Researcher: The target is a ComF family protein from Kerstersia gyiorum, possibly just one domain of it. What is the site like?

Modeller: It combines helices and loops, offering aromatic, aliphatic and charged side chains. Every structure and outcome here is computed, and none is measured in an assay.

Researcher: The target sequence is: MPCAACLADLRQGQQRLPPLALAGLASICEAFAYTPPGDVLVWQYKVELRLRHARLLANLMADAWLAQAGSAPRRVLVPVPSSRRSLQRRGFNPARELSRHLARRLGAEEQPAWLRRTETEHKQAALGRQARRAILDGVFHCPQRIGGNAVLLVDDVVTTGSTASAAALALKAAGASSVALLAAARVPPPDWATDT

Our first baseline, the design to beat, is this nanobody: QVQLVESGGGLVQPGGSLRLSCAASGSIGYILRVGWYRQAPGEQRESVASMFSGGTTKYADSVKGRFTISRDNAKNTVALQMNSLKPEDTAVYYCHADILYDSDAEDYWGQGTQVTVSS

Predicted structure:
């Protein structure tokens, strides 16, 4: 559990990441970068399943969103669905838990049913960015028309943003007027993997 | 998808040193955390050292000051330098990684390498 000093470090240690422009997304907001101490905090939430971090993360996300959005009209919150494998392993959707707390904190409507995820047997790892994006086509769909609502897409961790872009395009195809992304953390492009 | 292969284990005298290496191959996503666990016969597996790709390192209290985790991003390898080895460090050491594929995290284990510190 992070202490008050660790929370201050999260806010002060947030680094400026390169701009990220993605199809379907009007804007991207993250509460912090995947750097110390945020790297451990996100890992504890997402991998060690420390659900009690959900309220803390959602509060940080709400603060970042309110600072960026100001008095802009409210958006409907839609969490990115987990894959079936991830749900079986964890028993919950980390983005959904954040979205639930965000809805209360922001006084916003949540519509998790607006995004469905189709399971496939394809593997995303080590593919180039363009090929990975092609695999994500059709993975998400919105099963209903959503009538021109502005959407705030919620996720816990964003890397390239390919998942968020695919989700946003599905929402726009269903009639969303605008989709913005709010994440707990953004990971800079990896210097760890040597994909070829 | 991902294969983790440890090397560098062996027999060493108390006070000696060993350097373990973990090589990753296959469909490698974004490494969130990589680290070393160990398990002695009849004991539970325990975390020894972790390196988070964001920069944080963590160590078990029993190895602080003696073990150092490091990485070579160009070779997709992680090393554990083990100095001042003690008989209680005798165990099978496993490489373990948490890897993010876009929004999904998965973990992988190596096969293990034996470290024996013979008094």
């Amino acid at each position: 559990m992070p202490c008050a000093a660790c929370l201050a470090d999260l806010r002060q240690g947030q680094q400026r990441l390169p701009p990220l422009a993605l199809a379907g997304l009007a804007s991207i907001c993250e509460a912090f970068a995947y750097t110390p101490p945020g790297d451990v905090l996100v890992w504890q939430y997402k991998v060690e399943l420390r659900l009690r971090h959900a309220r803390l993360l959602a509060n940080l996300m709400a603060d970042a969103w309110l600072a960026q959005a100001g008095s802009a009209p409210r958006r409907v919150l839609v969490p990115v669905p987990s894959s079936r494998r991830s749900l079986q392993r964890r028993g919950f959707n980390p983005a959904r838990e954040l979205s639930r707390h965000l809805a209360r904190r922001l006084g916003a409507e949540e519509q998790p049913a607006w995004l469905r995820r189709t399971e496939t047997e394809h593997k995303q790892a080590a593919l180039g960015r363009q090929a990975r994006r092609a695999i994500l086509d059709g993975v998400f769909h919105c099963p209903q028309r959503i009538g021109g609502n502005a959407v705030l897409l919620v996720d816990d961790v964003v890397t390239t943003g390919s998942t968020a872009s695919a989700a946003a395009l599905a929402l726009k195809a269903a009639g969303a007027s605008s989709v913005a992304l709010l994440a707990a953390a953004r990971v800079p492009p990896p210097d760890w993997a040597t994909d070829t | 998808q991902v294969q983790l292969v440890e090397s560098g284990g062996g027999l060493v005298q108390p006070g000696g040193s060993l350097r373990l290496s973990c090589a990753a191959s296959g469909s490698i996503g974004y490494i969130l955390r990589v680290g070393w666990y160990r398990q002695a016969p009849g004991e539970q597996r325990e975390s020894v050292a972790s390196m988070f790709s964001g920069g944080t390192t963590k160590y078990a209290d029993s190895v602080k000051g003696r073990f150092t985790i490091s990485r070579d991003n160009a070779k997709n390898t992680v090393a554990l330098q083990m100095n001042s080895l003690k008989p209680e460090d005798t165990a099978v050491y496993y490489c373990h990684a948490d890897i993010l594929y876009d929004s999904d995290a998965e973990d992988y284990w190596g096969q293990g390498t034996q470290v024996t510190v013979s008094s």

Numbering is sequential along each chain, without an antibody scheme, and substitutions are always in the nanobody.

Take L32M/S53G. In CDR1, L32 packs against target Y34 and hydrogen-bonds to it through its backbone; in CDR2, S53 only grazes it. Would you call this mutant a stronger or weaker binder?

Modeller: Stronger, by prediction, so it becomes the baseline. M32 keeps those contacts and also reaches target W43 and K46, while the binder's G54 gains a backbone hydrogen bond to target D39. Methionine's reach and glycine's flexibility may both contribute.

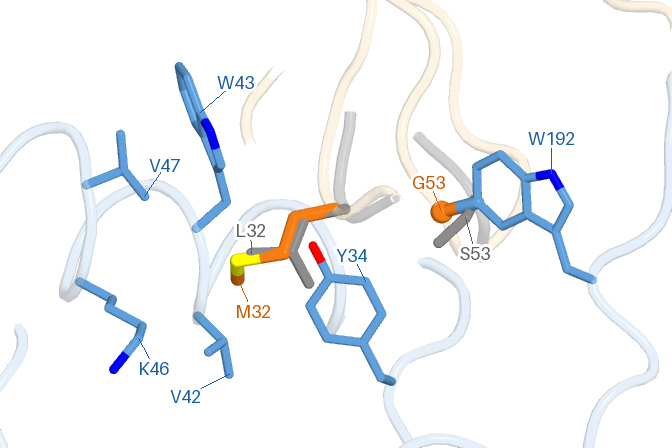
L32M/S53G near target Y34, W43 and K46, with old side chains gray, new ones orange and target residues blue. Only one of the repeated predictions is pictured each time, with dashes for its possible hydrogen bonds; the text counts only contacts that most of the models share.

Researcher: Next is G54Y/D98I. G54 has that bond to target D39; D98, in CDR3, hydrogen-bonds to target W43 and touches V47. Keep, cut, or indifferent?

Modeller: Cut; predicted binding worsens. Y54 lies against target T35, P36 and D39, and I98 against W43, but both hydrogen bonds vanish. The added packing apparently cannot replace them.

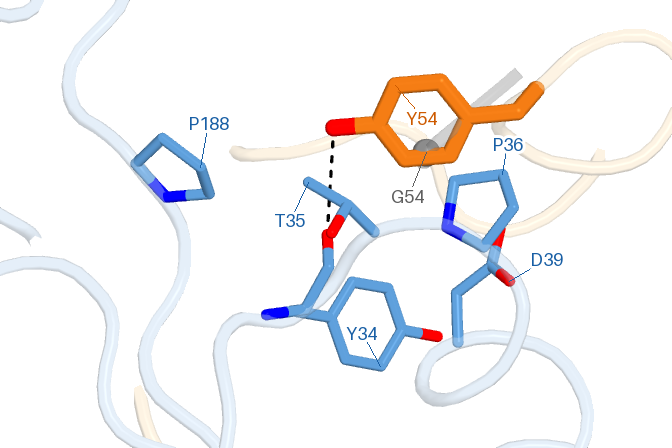
G54Y beside target T35, P36 and D39.

Researcher: In M32L/R33Y/G54S, M32 starts against target Y34, W43 and K46, R33 against W43, and G54 bonded to D39. Does this raise binding?

Modeller: It doesn't; it lowers predicted binding. Y33 still meets target W43 and S54 bonds to D39, but L32 retains only Y34. The pose shifts, and the binder's G55 and T56 lose their backbone bonds to target D39, plausibly adding to the cost.

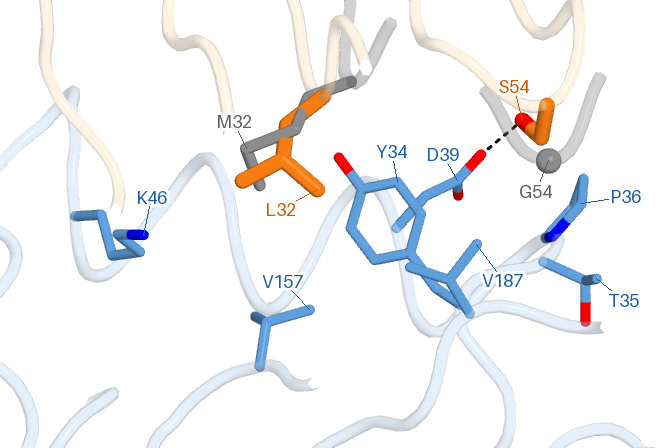
M32L and G54S near target Y34, D39 and K46.

Researcher: Consider F52E/D102N. F52, in CDR2, rests on target D39, V40 and W43; D102, in CDR3, hydrogen-bonds along target T159 to T163. Could this boost affinity?

Modeller: No, predicted binding falls sharply, and no reliable pose emerges. Replacing an aromatic ring with a negative charge beside target D39 could be the cause, though the substitutions aren't separated.

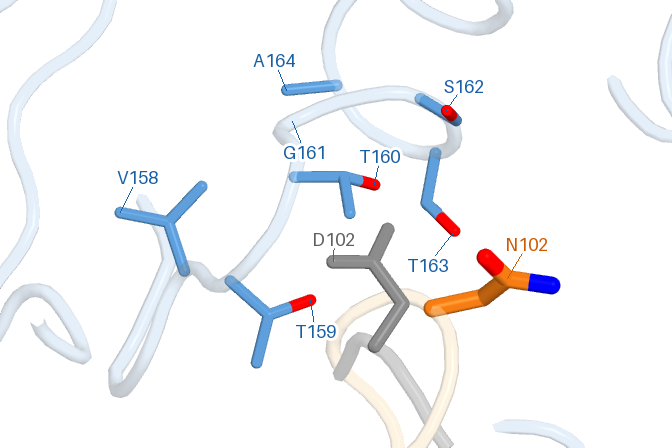
D102N by the target stretch from T159 to T163.

Researcher: With G54A/D102L, the starting contacts are G54's bond to target D39 and D102's network around target T159. Is binding lost?

Modeller: No, it's predicted to be preserved, and the baseline stays. In a shifted pose, A54 keeps the backbone bond, while L102 touches target L136 and bonds through its backbone to R117. The aspartate's network therefore seems replaceable.

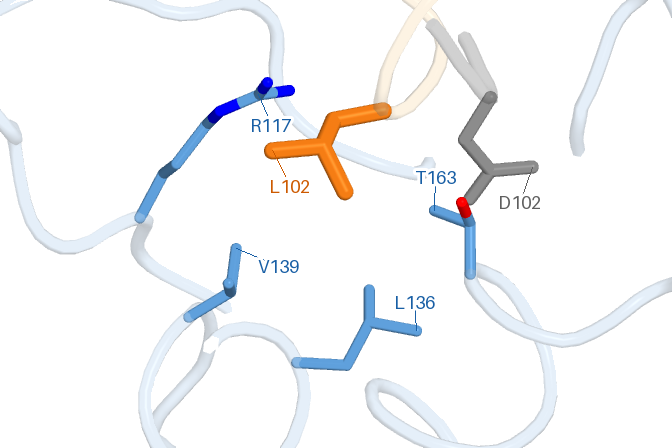
D102L near target R117 and L136, with the old binder laid onto the new pose.

Researcher: Now G53L/G54L/G55H. G53 brushes target Y34 and D39, and the other glycines bond to D39 through their backbones. Stronger or weaker?

Modeller: Much weaker in the prediction, with no trustworthy placement. So much bulk probably crowds this CDR2 turn or distorts its backbone.

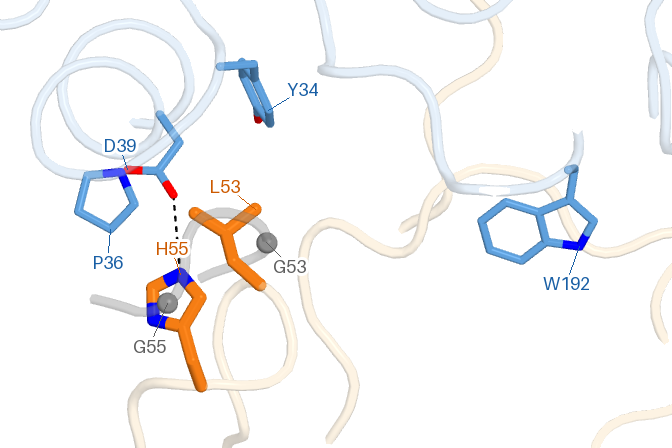
G53L and G55H near target Y34, P36 and D39.

Researcher: Give me a call on G55L/T56I. Both original residues hydrogen-bond to target D39, and T56 also touches V40.

Modeller: Cut; computed binding worsens greatly. Both new side chains settle on target P36, and the bonds to D39 disappear, including that from the binder's G54. Hydrophobic contact seems a poor exchange for satisfying this carboxylate.

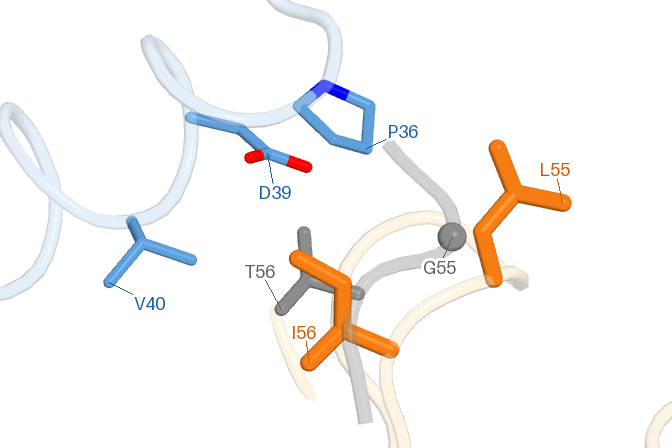
G55L/T56I beside target P36, D39 and V40.

Researcher: In CDR3, Y101 skims target A126 and R132, and E106 forms a salt bridge with target R85. Say whether Y101D/E106Y raises binding.

Modeller: It doesn't; modelled binding drops. D101 hardly meets the target, and Y106 touches target R85 without pairing with its charge. The lost salt bridge is a likely reason.

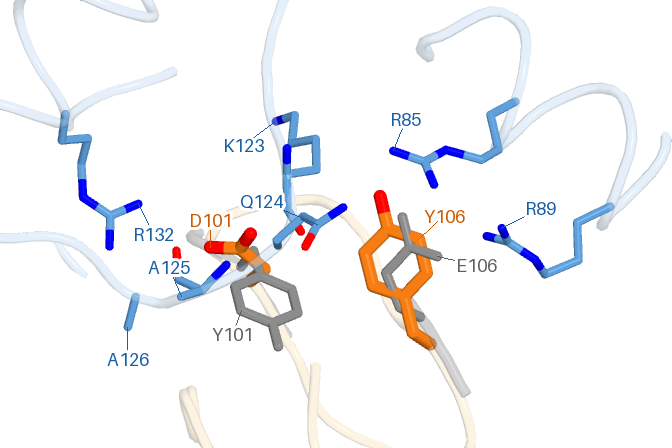
Y101D/E106Y with target R85, R89 and K123 to A126.

Researcher: For Y101E/D104N, Y101 again has only glancing contacts, and D104, also in CDR3, pairs with target R117. Could affinity rise?

Modeller: No, predicted binding stays level, so the baseline stands. E101 finds no lasting partner, and N104 hydrogen-bonds to target S83 instead. That may offset the missing salt bridge.

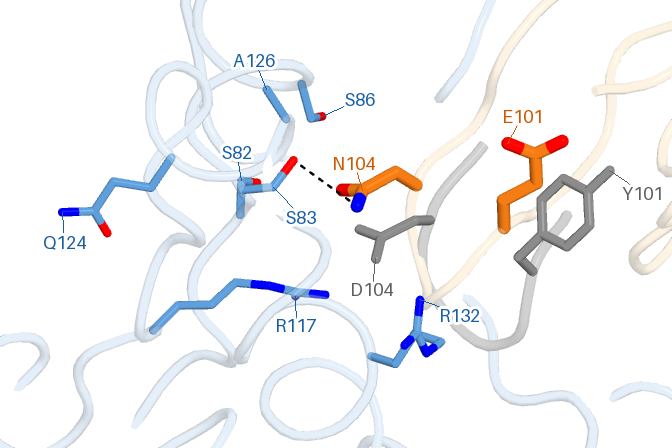
Y101E/D104N near target S83, R117 and R132.

Researcher: Is binding lost with G53I/D98I? G53 lightly touches target Y34 and D39, while D98 bonds to W43 and contacts V47.

Modeller: Yes, predicted binding declines steeply. I53 packs against target Y34, but the binder's G54 and G55 lose their bonds to target D39. I98 touches target W43 and V47 but cannot accept the tryptophan's hydrogen bond. Either disruption could matter.

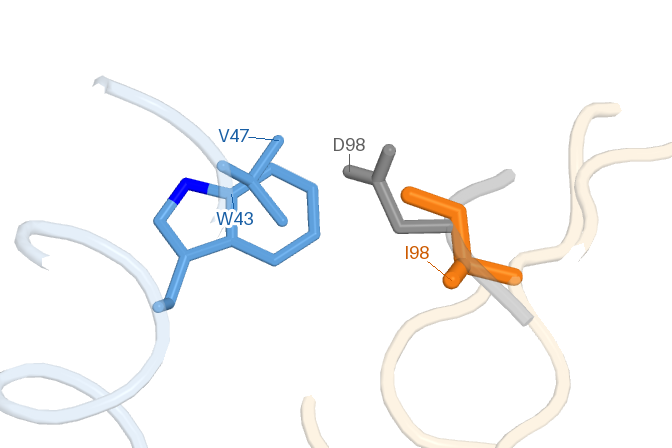
D98I beside target W43 and V47.

Researcher: Then Y30F/A105V. Y30, in CDR1, lies against target Y34 and V187, and A105, in CDR3, against target K46. Stronger or weaker?

Modeller: Stronger, as modelled, making this the baseline. F30 keeps the same partners without the hydroxyl. V105 adds contact with target V47 and a backbone bond to R89. Valine may fill the space better, though its share of the gain is unresolved.

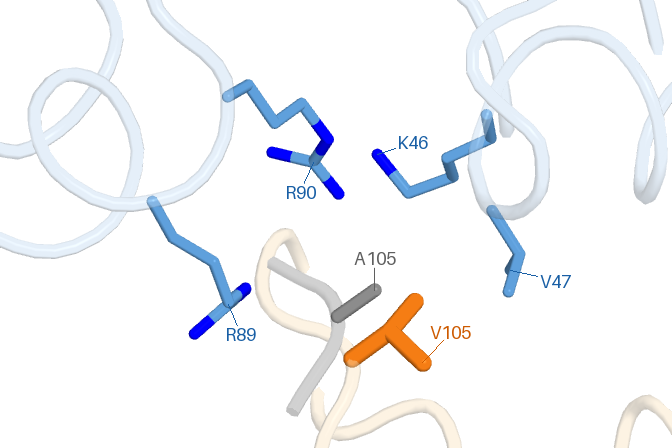
A105V among target K46, V47 and R89.

Researcher: What about F30Y/F52H/G54P? F30 touches target Y34 and V187, F52 covers D39, V40 and W43, and G54 bonds to D39. Keep or cut?

Modeller: Cut; expected binding is far worse. Y30 adds target W192 and H52 retains V40 and W43, but the binder's 54 to 56 stretch loses its backbone bonds to target D39. Proline has no amide hydrogen to donate and may also reshape the turn.

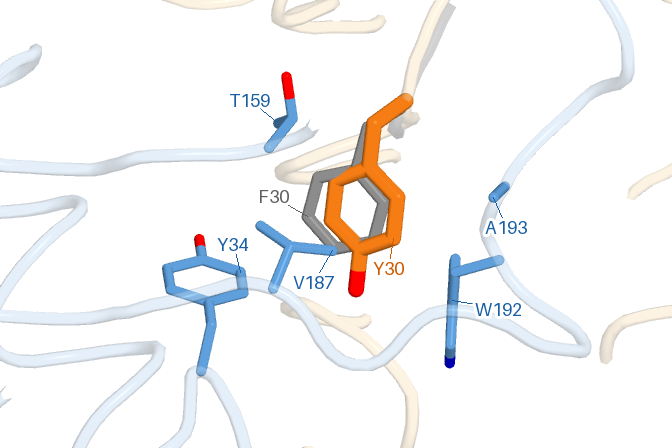
F30Y near target Y34, V187 and W192.

Researcher: D98 bonds to target W43, and Y108, in CDR3, scarcely reaches target A125. Does D98H/Y108R raise binding?

Modeller: It doesn't; it greatly lowers predicted binding. H98 touches target W43 without the hydrogen bond, and R108 has no stable partner. Every mutant replacing D98 has fared worse, suggesting that bond matters, though each carries another substitution.

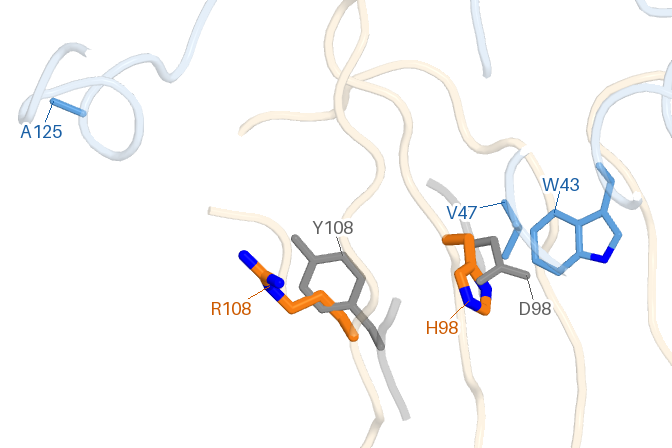
D98H/Y108R with target W43, V47 and A125.

Researcher: Take T57I/D104E/E106D. T57, in CDR2, has no steady partner, D104 now just grazes target S83 and S86, and E106 pairs with target R85. Could this boost affinity?

Modeller: Yes, it likely boosts binding in the model, and becomes the baseline. E104 hydrogen-bonds to target S83, and D106 bridges both R85 and R89. The altered lengths seem to position the acids better. I57 makes no consistent contact, so its contribution is unclear.

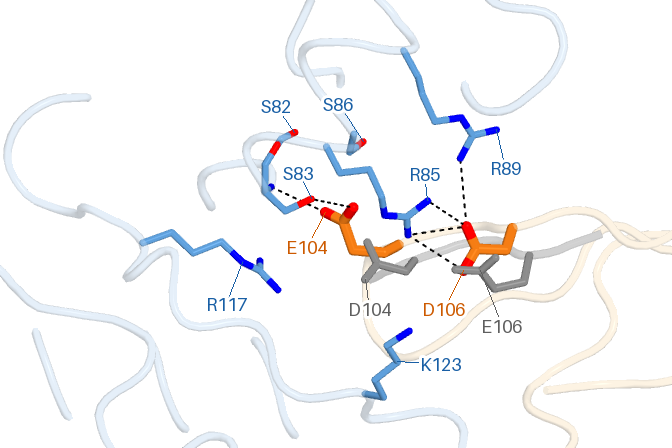
D104E/E106D near target S83, R85 and R89.

Researcher: G53 sits lightly against target Y34, and D102 now only skirts target L136 and the region around T159. Is binding lost with G53T/D102S?

Modeller: No, computed binding holds, and the baseline is unchanged. T53 still grazes target Y34, and S102 makes a backbone bond to target R117. Threonine is apparently tolerated here, and D102 again looks dispensable.

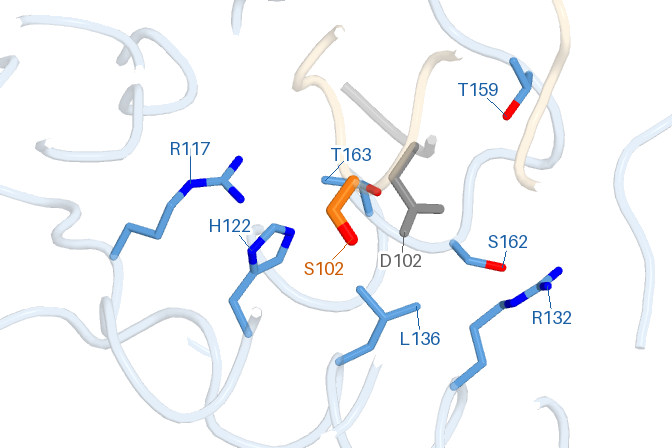
D102S near target R117, L136 and T163.

Researcher: Consider F30L/Y101K/S103P. F30 now contacts target Y34, V187 and W192, Y101 has no regular partner, and S103, in CDR3, bonds through its backbone to target K46. Stronger or weaker?

Modeller: Weaker, by prediction. L30 loses target W192, K101 engages nothing steadily, and P103 touches R117 without the K46 bond. The binder's L100 also leaves target V157 and T159. The smaller side chain at 30 and a stiffened CDR3 could both be responsible.

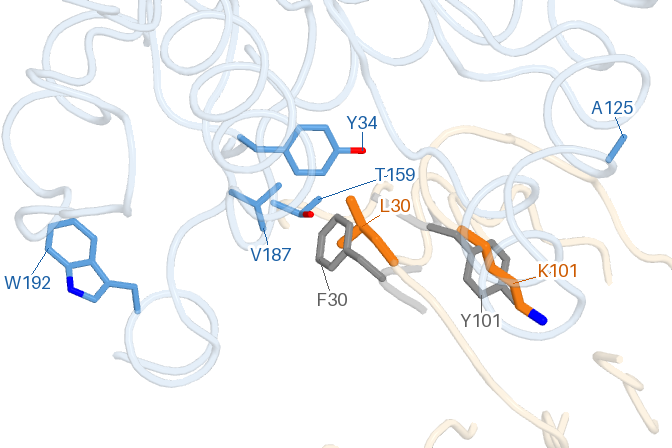
F30L and Y101K with target Y34, A125, V187 and W192.

Researcher: Which design is best overall?

Modeller: The one carrying Y30F/L32M/S53G/T57I/D104E/A105V/E106D. Its predicted binding is far better than the start's, with a confidently modelled interface.

Its sequence is: QVQLVESGGGLVQPGGSLRLSCAASGSIGFIMRVGWYRQAPGEQRESVASMFGGGTIKYADSVKGRFTISRDNAKNTVALQMNSLKPEDTAVYYCHADILYDSEVDDYWGQGTQVTVSS

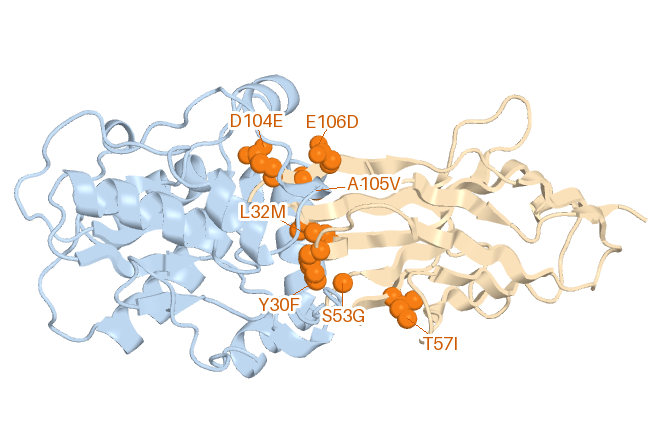
The final complex, with the target pale blue, the binder pale orange and side chains that differ from the start as orange spheres.

Researcher: What does this target want from a binder?

Modeller: The predictions favor a compact CDR2 turn, with G54, G55 and T56 offering backbone hydrogen bonds to target D39. Around target W43, they favor aromatic F52, flexible M32 and the hydrogen-bond acceptor D98. Hydrophobic side chains suit the binder's F30 against target Y34, V187 and W192, L100 against V157 and T159, and V105 against K46 and V47. On the polar side, the binder's E104 suits target S83, and acidic D106 suits R85 and R89.

Because the substitutions come in groups, these preferences are inferences. Binder positions 101 and 102 appear more forgiving, and T53 and A54 are tolerated. The predictions argue against large side chains at binder positions 53 to 55, proline at 54 or 103, replacing F52 or D98, and removing the charge at 106.